Side-chain changes in a minibinder against a PAS domain-containing protein

The target is a PAS domain-containing protein from Desulfitobacteriaceae, and the sequence used here may be just one domain of it.

Target sequence: MSKKKSKEKLLEDLIQMQKNIEIKVKVQDSLIKSMQLLIQNEGLHFQVIGNFPYPIAIFERNGMLIMANHILLQRANIKPDDVKAGKINFLSRITNENFAVLEAVEDIFLGETTLLKNLVEPLSMFVRDDFIPNHSDDYESAVFFPVVESNDNISHGAMMLMK

The binder is a helical miniprotein of 88 residues, with this starting sequence: DSFEDRLDQNAEILKKTTEFFNKISDEPMTEEDKAIQALLDDAQATYKNAQRVKKEHPGDDAKLDNAMVDFFLANLRFYKAVRDKALS

Modelled complex:
Amino acid sequence: MSKKKSKEKLLEDLIQMQKNIEIKVKVQDSLIKSMQLLIQNEGLHFQVIGNFPYPIAIFERNGMLIMANHILLQRANIKPDDVKAGKINFLSRITNENFAVLEAVEDIFLGETTLLKNLVEPLSMFVRDDFIPNHSDDYESAVFFPVVESNDNISHGAMMLMK
Amino acid sequence: DSFEDRLDQNAEILKKTTEFFNKISDEPMTEEDKAIQALLDDAQATYKNAQRVKKEHPGDDAKLDNAMVDFFLANLRFYKAVRDKALS
């Protein structure tokens, strides 16, 4: 077997640890572009972002939340004061079943937008250790996209969970 | 999931990626292989640092989170480099 074929078979075994379907999304997607503009222009003050019917997080490169909208706070039982205090880090809570989230977040800061599918209980990234999960975590996909300043600097990442 | 459980679950990815790298690395190691080895070394160092931070600062959530994220990202970078070698 050629070295290339052997590498391909071994890679398939490694990829099985990651069962997510990754789709790279262009910046021109109208929904993502609209949300980017809302976040960039007013930060966390827009009522549309706060009341959007899917969970939204805005975060620093290291995974620290700077904003979680109302439905994310509610579904993950996050105290708003903990977000203000910089106490909520979602990257440290990524399960091995959702390993692809790490790469999607890193890719934000390269300017890429990524849609991940087949996530397993993705609200668990935000749940505190003392939280008893309920069965309302029926989210299975997420879009990860950059928040870009006017000079093309990427200041933050954004994530939206979807069903 | 406790800090130790999350650390151990993600360390299993590191173990499997290491086994895979050992199967595909060249003998003698190329410059690419040496760069990948450096990423493995970084992942192992951040893993050990996360264990140390938990032992020394068990109530400091910020330090625990930072140490875990450092490990997860170092582990990811090693995984990506091994995956990219396998695809080349």

The site on the target has a hydrophobic surface (L10, L11, L14, M17, F99 and L102), an acidic edge (E103 and E106) and a loop running through N89, L91, S92 and R93. The binder meets it with helices 1 and 3. All structures and binding effects described here come from computation, and none has been measured. Each variant is compared with the parent, meaning the best design so far, and mutated positions always belong to the binder.

1. What does D to P at position 1 do? Result: the variant ranks better. The aspartate at the binder's N terminus has no steady partner, and proline only grazes target D129, so the contacts do little to explain the gain. P1 is carried forward.

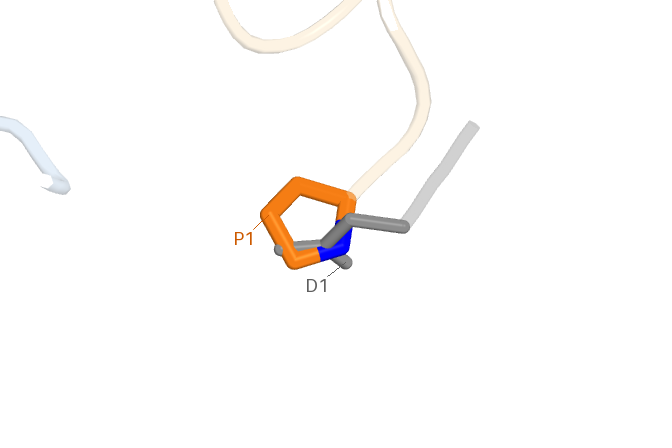
D to P at position 1, with no target residue near enough to draw; in the close-ups, old side chains are gray, new ones orange and target residues blue. Dashes in these pictures mark polar contacts in a single prediction; the text counts only contacts that most of the models share.

2. How does T to M at position 17, in helix 1, fare? Result: predicted binding is far weaker. Threonine lightly touches target L14 and M17 in the parent, while methionine packs against L14. Elsewhere, binder K80 loses its salt bridge to target E106, binder D65 gains one to target R128, and binder Q9 trades packing for a backbone hydrogen bond with target N96. These mixed changes give no clear cause, though the longer side chain may shift how the helix sits. T17 stays.

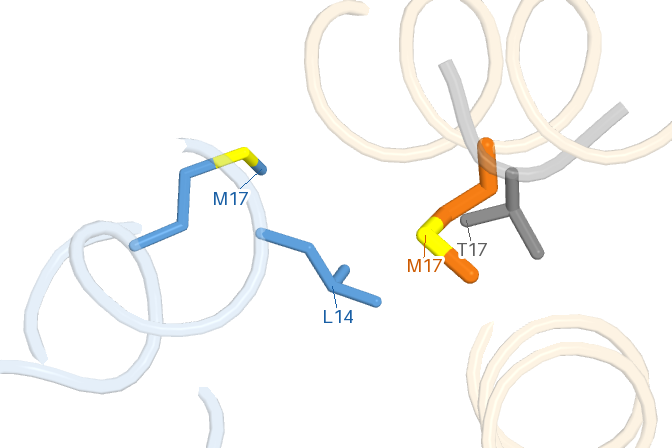
T to M at position 17, with target L14 and M17.

3. What follows from R to V at position 77, in helix 3? Result: the variant comes out far behind in the prediction. Arginine forms a salt bridge with target E106, and with valine the binder cannot be placed reliably. A short, uncharged side chain cannot pair with the glutamate, which probably contributes to the loss. The parent keeps R77.

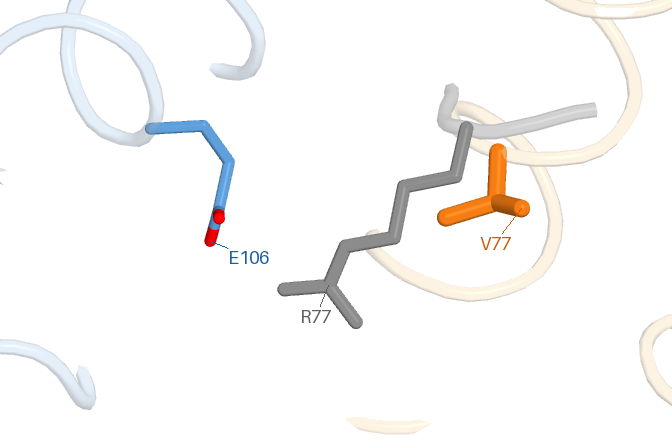
R to V at position 77, with target E106.

4. What is the effect of Q to H at position 9, in helix 1? Result: it ranks worse. Glutamine rests against target N96, whereas histidine hardly reaches it. The flexible amide may fit this polar loop residue more readily than a rigid ring does. Q9 is retained.

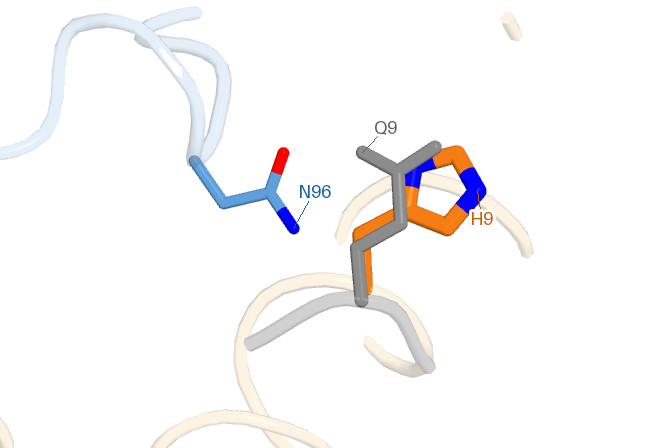
Q to H at position 9, with target N96.

5. How does Y to V at position 79, in helix 3, compare with the parent? Result: predicted binding is much weaker. Tyrosine lies against target L14, Q18 and F99, bridging two parts of the site, and the valine variant yields no dependable complex. Valine is probably too short to span that space. Y79 stays.

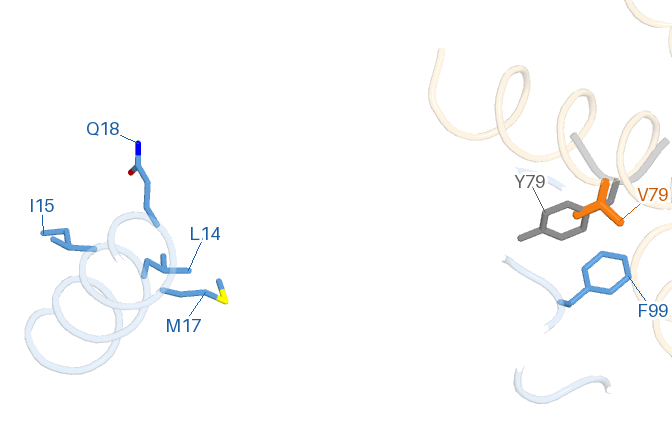
Y to V at position 79, with target L14, I15, M17, Q18 and F99.

6. What happens with V to F at position 69, in helix 3? Result: the variant ranks far worse. Valine fits against L91 and S92 in the target's loop, but with phenylalanine the binding arrangement is uncertain. Both are hydrophobic, so a lack of room for the ring is the likelier problem. V69 remains.

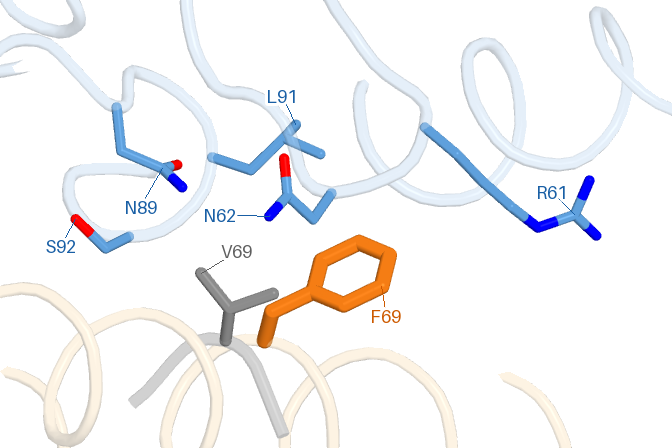
V to F at position 69, with target R61, N62, N89, L91 and S92.

7. What does Y to I at position 79 do? Result: it comes out far behind in the prediction. No trustworthy complex emerges to replace the one in which tyrosine meets target L14, Q18 and F99. Isoleucine has one more carbon than valine but still lacks the ring's reach and flat face, which suggests that hydrophobicity alone is insufficient here. The parent is unchanged.

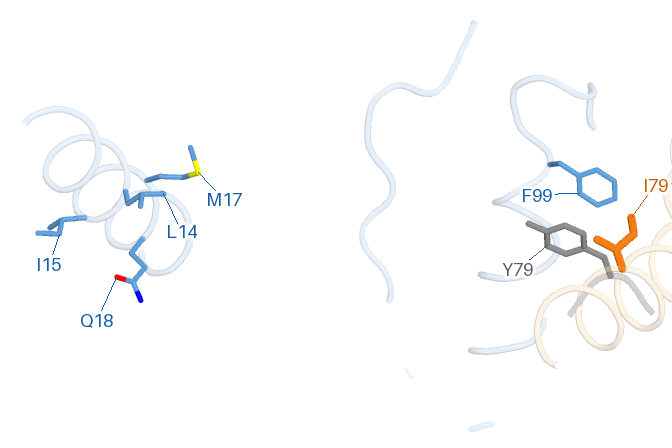
Y to I at position 79, with target L14, I15, M17, Q18 and F99.

8. How do F to M at position 72 and R to H at position 83, both in helix 3, fare together? Result: predicted binding is far weaker. In the parent, phenylalanine presses on target S92 and L102, and arginine forms a salt bridge with target E103. The variant has no well-defined placement. Methionine gives up the rigid ring, and histidine is shorter than arginine and mostly neutral, so either could be responsible. Neither is kept.

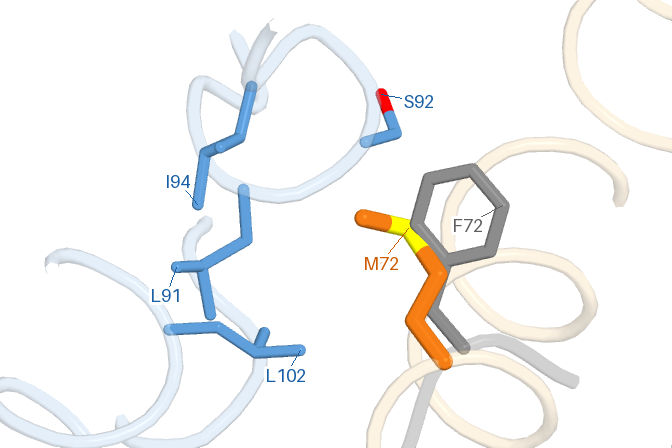
F to M at position 72, with target L91, S92, I94 and L102.

9. What comes of K to V at position 23, in helix 1, with S to K at position 25, in the following loop? Result: the pair comes out ahead in the prediction. Valine keeps the lysine's contact with target L10 but gives up its hydrogen bond to target S6, while position 25 has no lasting contact in either form. Farther off, binder D65 gains a salt bridge to target R128, and binder Q9 exchanges packing for a backbone hydrogen bond with target N96. A small hydrophobic residue may suit the neighboring leucine, but neither mutation is tested alone. Both join P1 in the new parent.

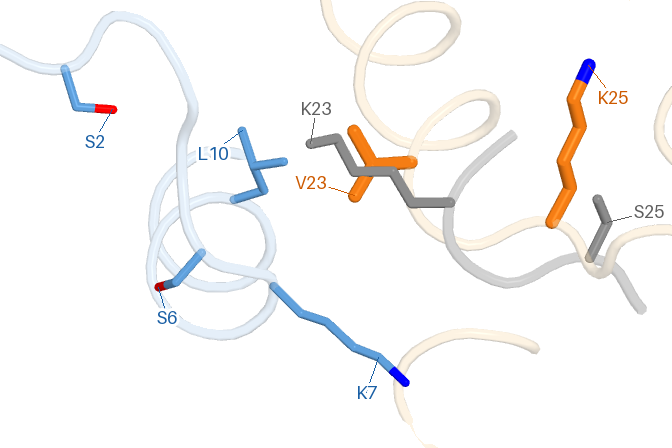
K to V at position 23 and S to K at position 25, with target S2, S6, K7 and L10.

10. What is the effect of F to V at position 20, in helix 1, with Y to F at position 79? Result: the variant ranks far worse. Binder F20 covers target L10, L11 and L14, and valine no longer reaches L11. At position 79, the ring still meets target L14, Q18 and F99, but loses the contact with M17 and the hydrogen bond to Q18. The salt bridge from binder D65 to target R128 also goes. Thinner packing and the missing hydroxyl are both plausible costs, and they cannot be separated here. Both mutations are dropped.

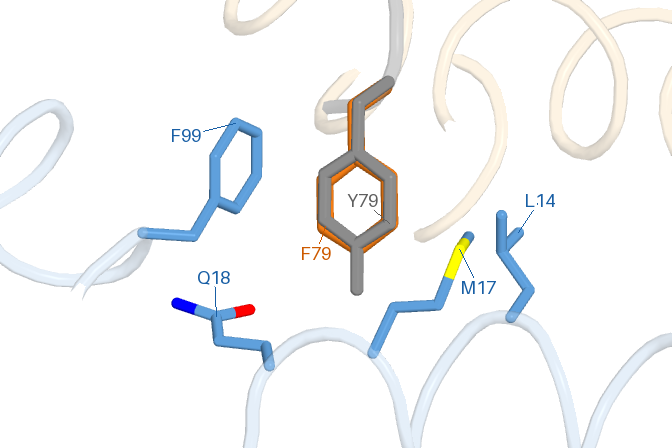
Y to F at position 79, with target L14, M17, Q18 and F99.

11. How does V to D at position 69 with R to L at position 83 compare? Result: predicted binding is much weaker. The parent's valine contacts target L91 and S92 and its arginine pairs with target E103, whereas the variant cannot be positioned with confidence. Aspartate would bring a charge against a leucine, and leucine at 83 cannot form the salt bridge, so either or both may hurt. The parent stands.

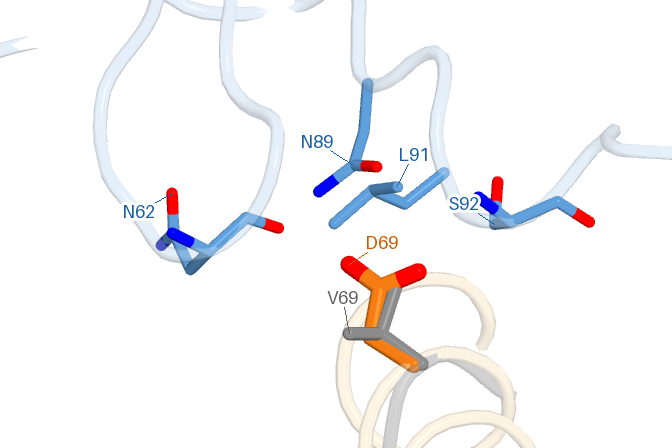
V to D at position 69, with the variant laid onto the parent's pose beside target N62, N89, L91 and S92.

12. What happens with R to N at position 77 plus Y to V at position 79? Result: the pair comes out far behind in the prediction. Arginine pairs with target E106, while tyrosine touches target L14, M17, Q18 and F99 and hydrogen-bonds to Q18. Without them, no reliable complex is predicted. Valine at 79 was already very costly alone, so this says little about asparagine. Neither is carried forward.

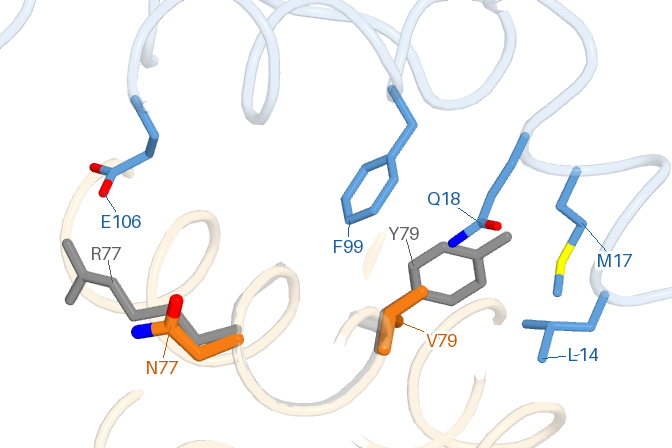
Y to V at position 79 and R to N at position 77, with target L14, M17, Q18, F99 and E106.

13. What do L to I at position 73 and R to L at position 77, a turn apart in helix 3, do together? Result: the variant ranks far worse. Position 73 goes from skimming target L102 to packing against target E106, but leucine at 77 finds no steady partner in place of the arginine's salt bridge to E106. Binder K80 also loses its bridge to that glutamate, as does binder D65 to target R128. Nonpolar contact seems a poor substitute for charge pairing here, in line with variant 3, although the isoleucine's share is unknown. L73 and R77 stay.

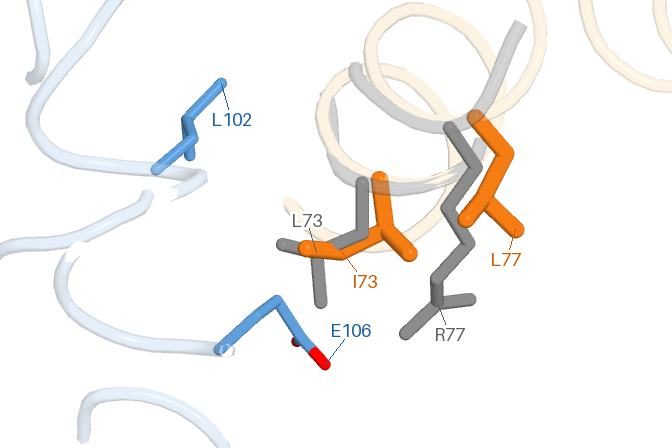
L to I at position 73 and R to L at position 77, with target L102 and E106.

14. How does R to K at position 6, in helix 1, fare? Result: predicted binding is far weaker. Arginine hydrogen-bonds to the backbone of target S92 and lies against target R93 despite their like charges. With lysine, the binder's placement is unresolved. Since the charge is conserved, the reach and hydrogen-bonding geometry of arginine's flat guanidinium group probably matter. R6 is retained.

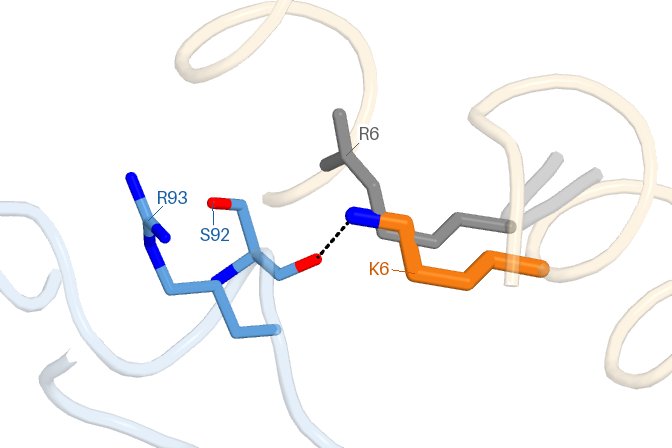
R to K at position 6, with target S92 and R93.

15. What follows from R to L at position 6? Result: it comes out far behind in the prediction. Leucine packs against target R93 and T95 and removes the like-charge pairing, but it cannot hydrogen-bond to the backbone of target S92. Binder Q9 also slips from a backbone hydrogen bond with target N96 to simple packing. Together with the lysine variant, this suggests that arginine's particular hold on the loop outweighs any repulsion. The parent is unchanged.

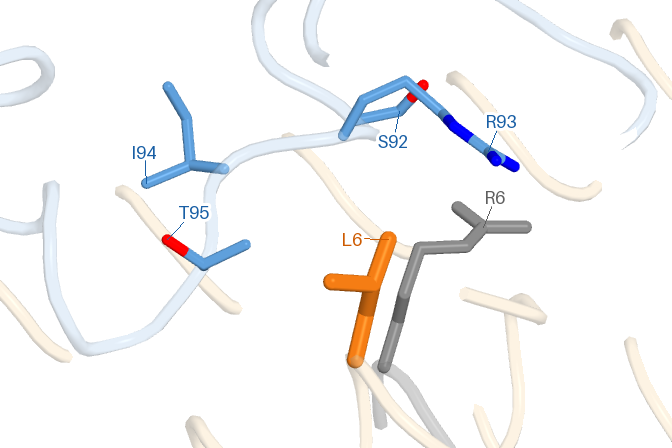
R to L at position 6, with target S92, R93, I94 and T95.

16. What is the effect of L to S at position 76, in helix 3? Result: predicted binding is stronger. Leucine touches target F99, L102, E103 and E106, while serine touches only L102. Binder L73 now packs against target L102, binder E19 replaces binder V23 against target L10, and binder K80 loses its salt bridge to target E106. The contacts alone do not explain the gain, but a small polar residue may sit more comfortably beside the glutamates and let the helix settle. S76 is kept.

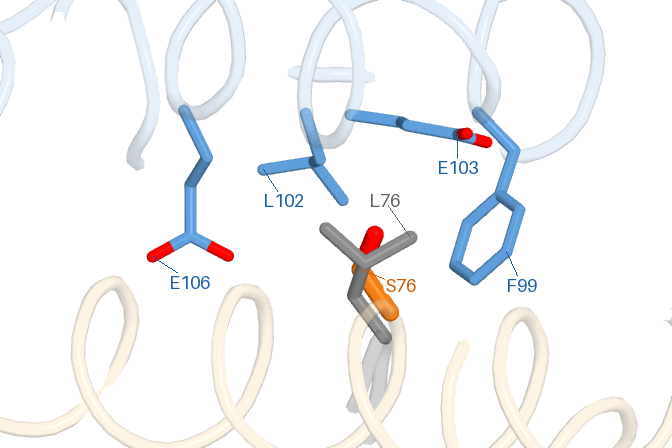
L to S at position 76, with target F99, L102, E103 and E106.

The best design overall is variant 16, which ranks far better than the start and has a confidently predicted interface. It carries D to P at position 1, K to V at position 23, S to K at position 25 and L to S at position 76.

Final sequence: PSFEDRLDQNAEILKKTTEFFNVIKDEPMTEEDKAIQALLDDAQATYKNAQRVKKEHPGDDAKLDNAMVDFFLANSRFYKAVRDKALS

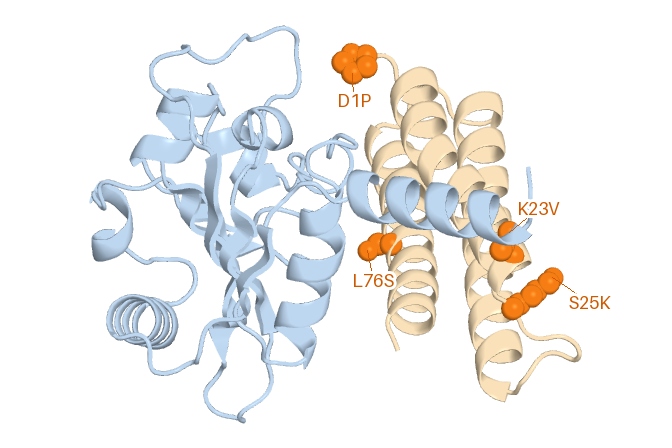
The whole final complex, with the target pale blue, the binder pale orange and the side chains that differ from the start as orange spheres.

Against the target's hydrophobic surface, the predictions favor large aromatic side chains. The clearest case is binder Y79, which spans target L14, M17 and F99 and hydrogen-bonds to Q18, and where valine and isoleucine rank far worse. Binder F20 and F72 also appear to carry the interface, though each is changed only alongside another mutation. Along the target's loop, the favored binder residues are arginine at 6 for the backbone of S92, glutamine at 9 for N96 and compact valine at 69 for L91 and S92.

At the acidic edge, the predictions favor long, positive side chains: binder R77 for target E106 and, on evidence from paired mutations only, binder R83 for target E103. Beside them, serine is preferred to leucine at 76. On the binder's periphery, proline at 1 ranks well, as does valine at 23 combined with lysine at 25. The changes to avoid are methionine at 17, phenylalanine or possibly a negative charge at 69, removal of the ring at 79, and replacement of the interface arginines, even by lysine in the case of position 6.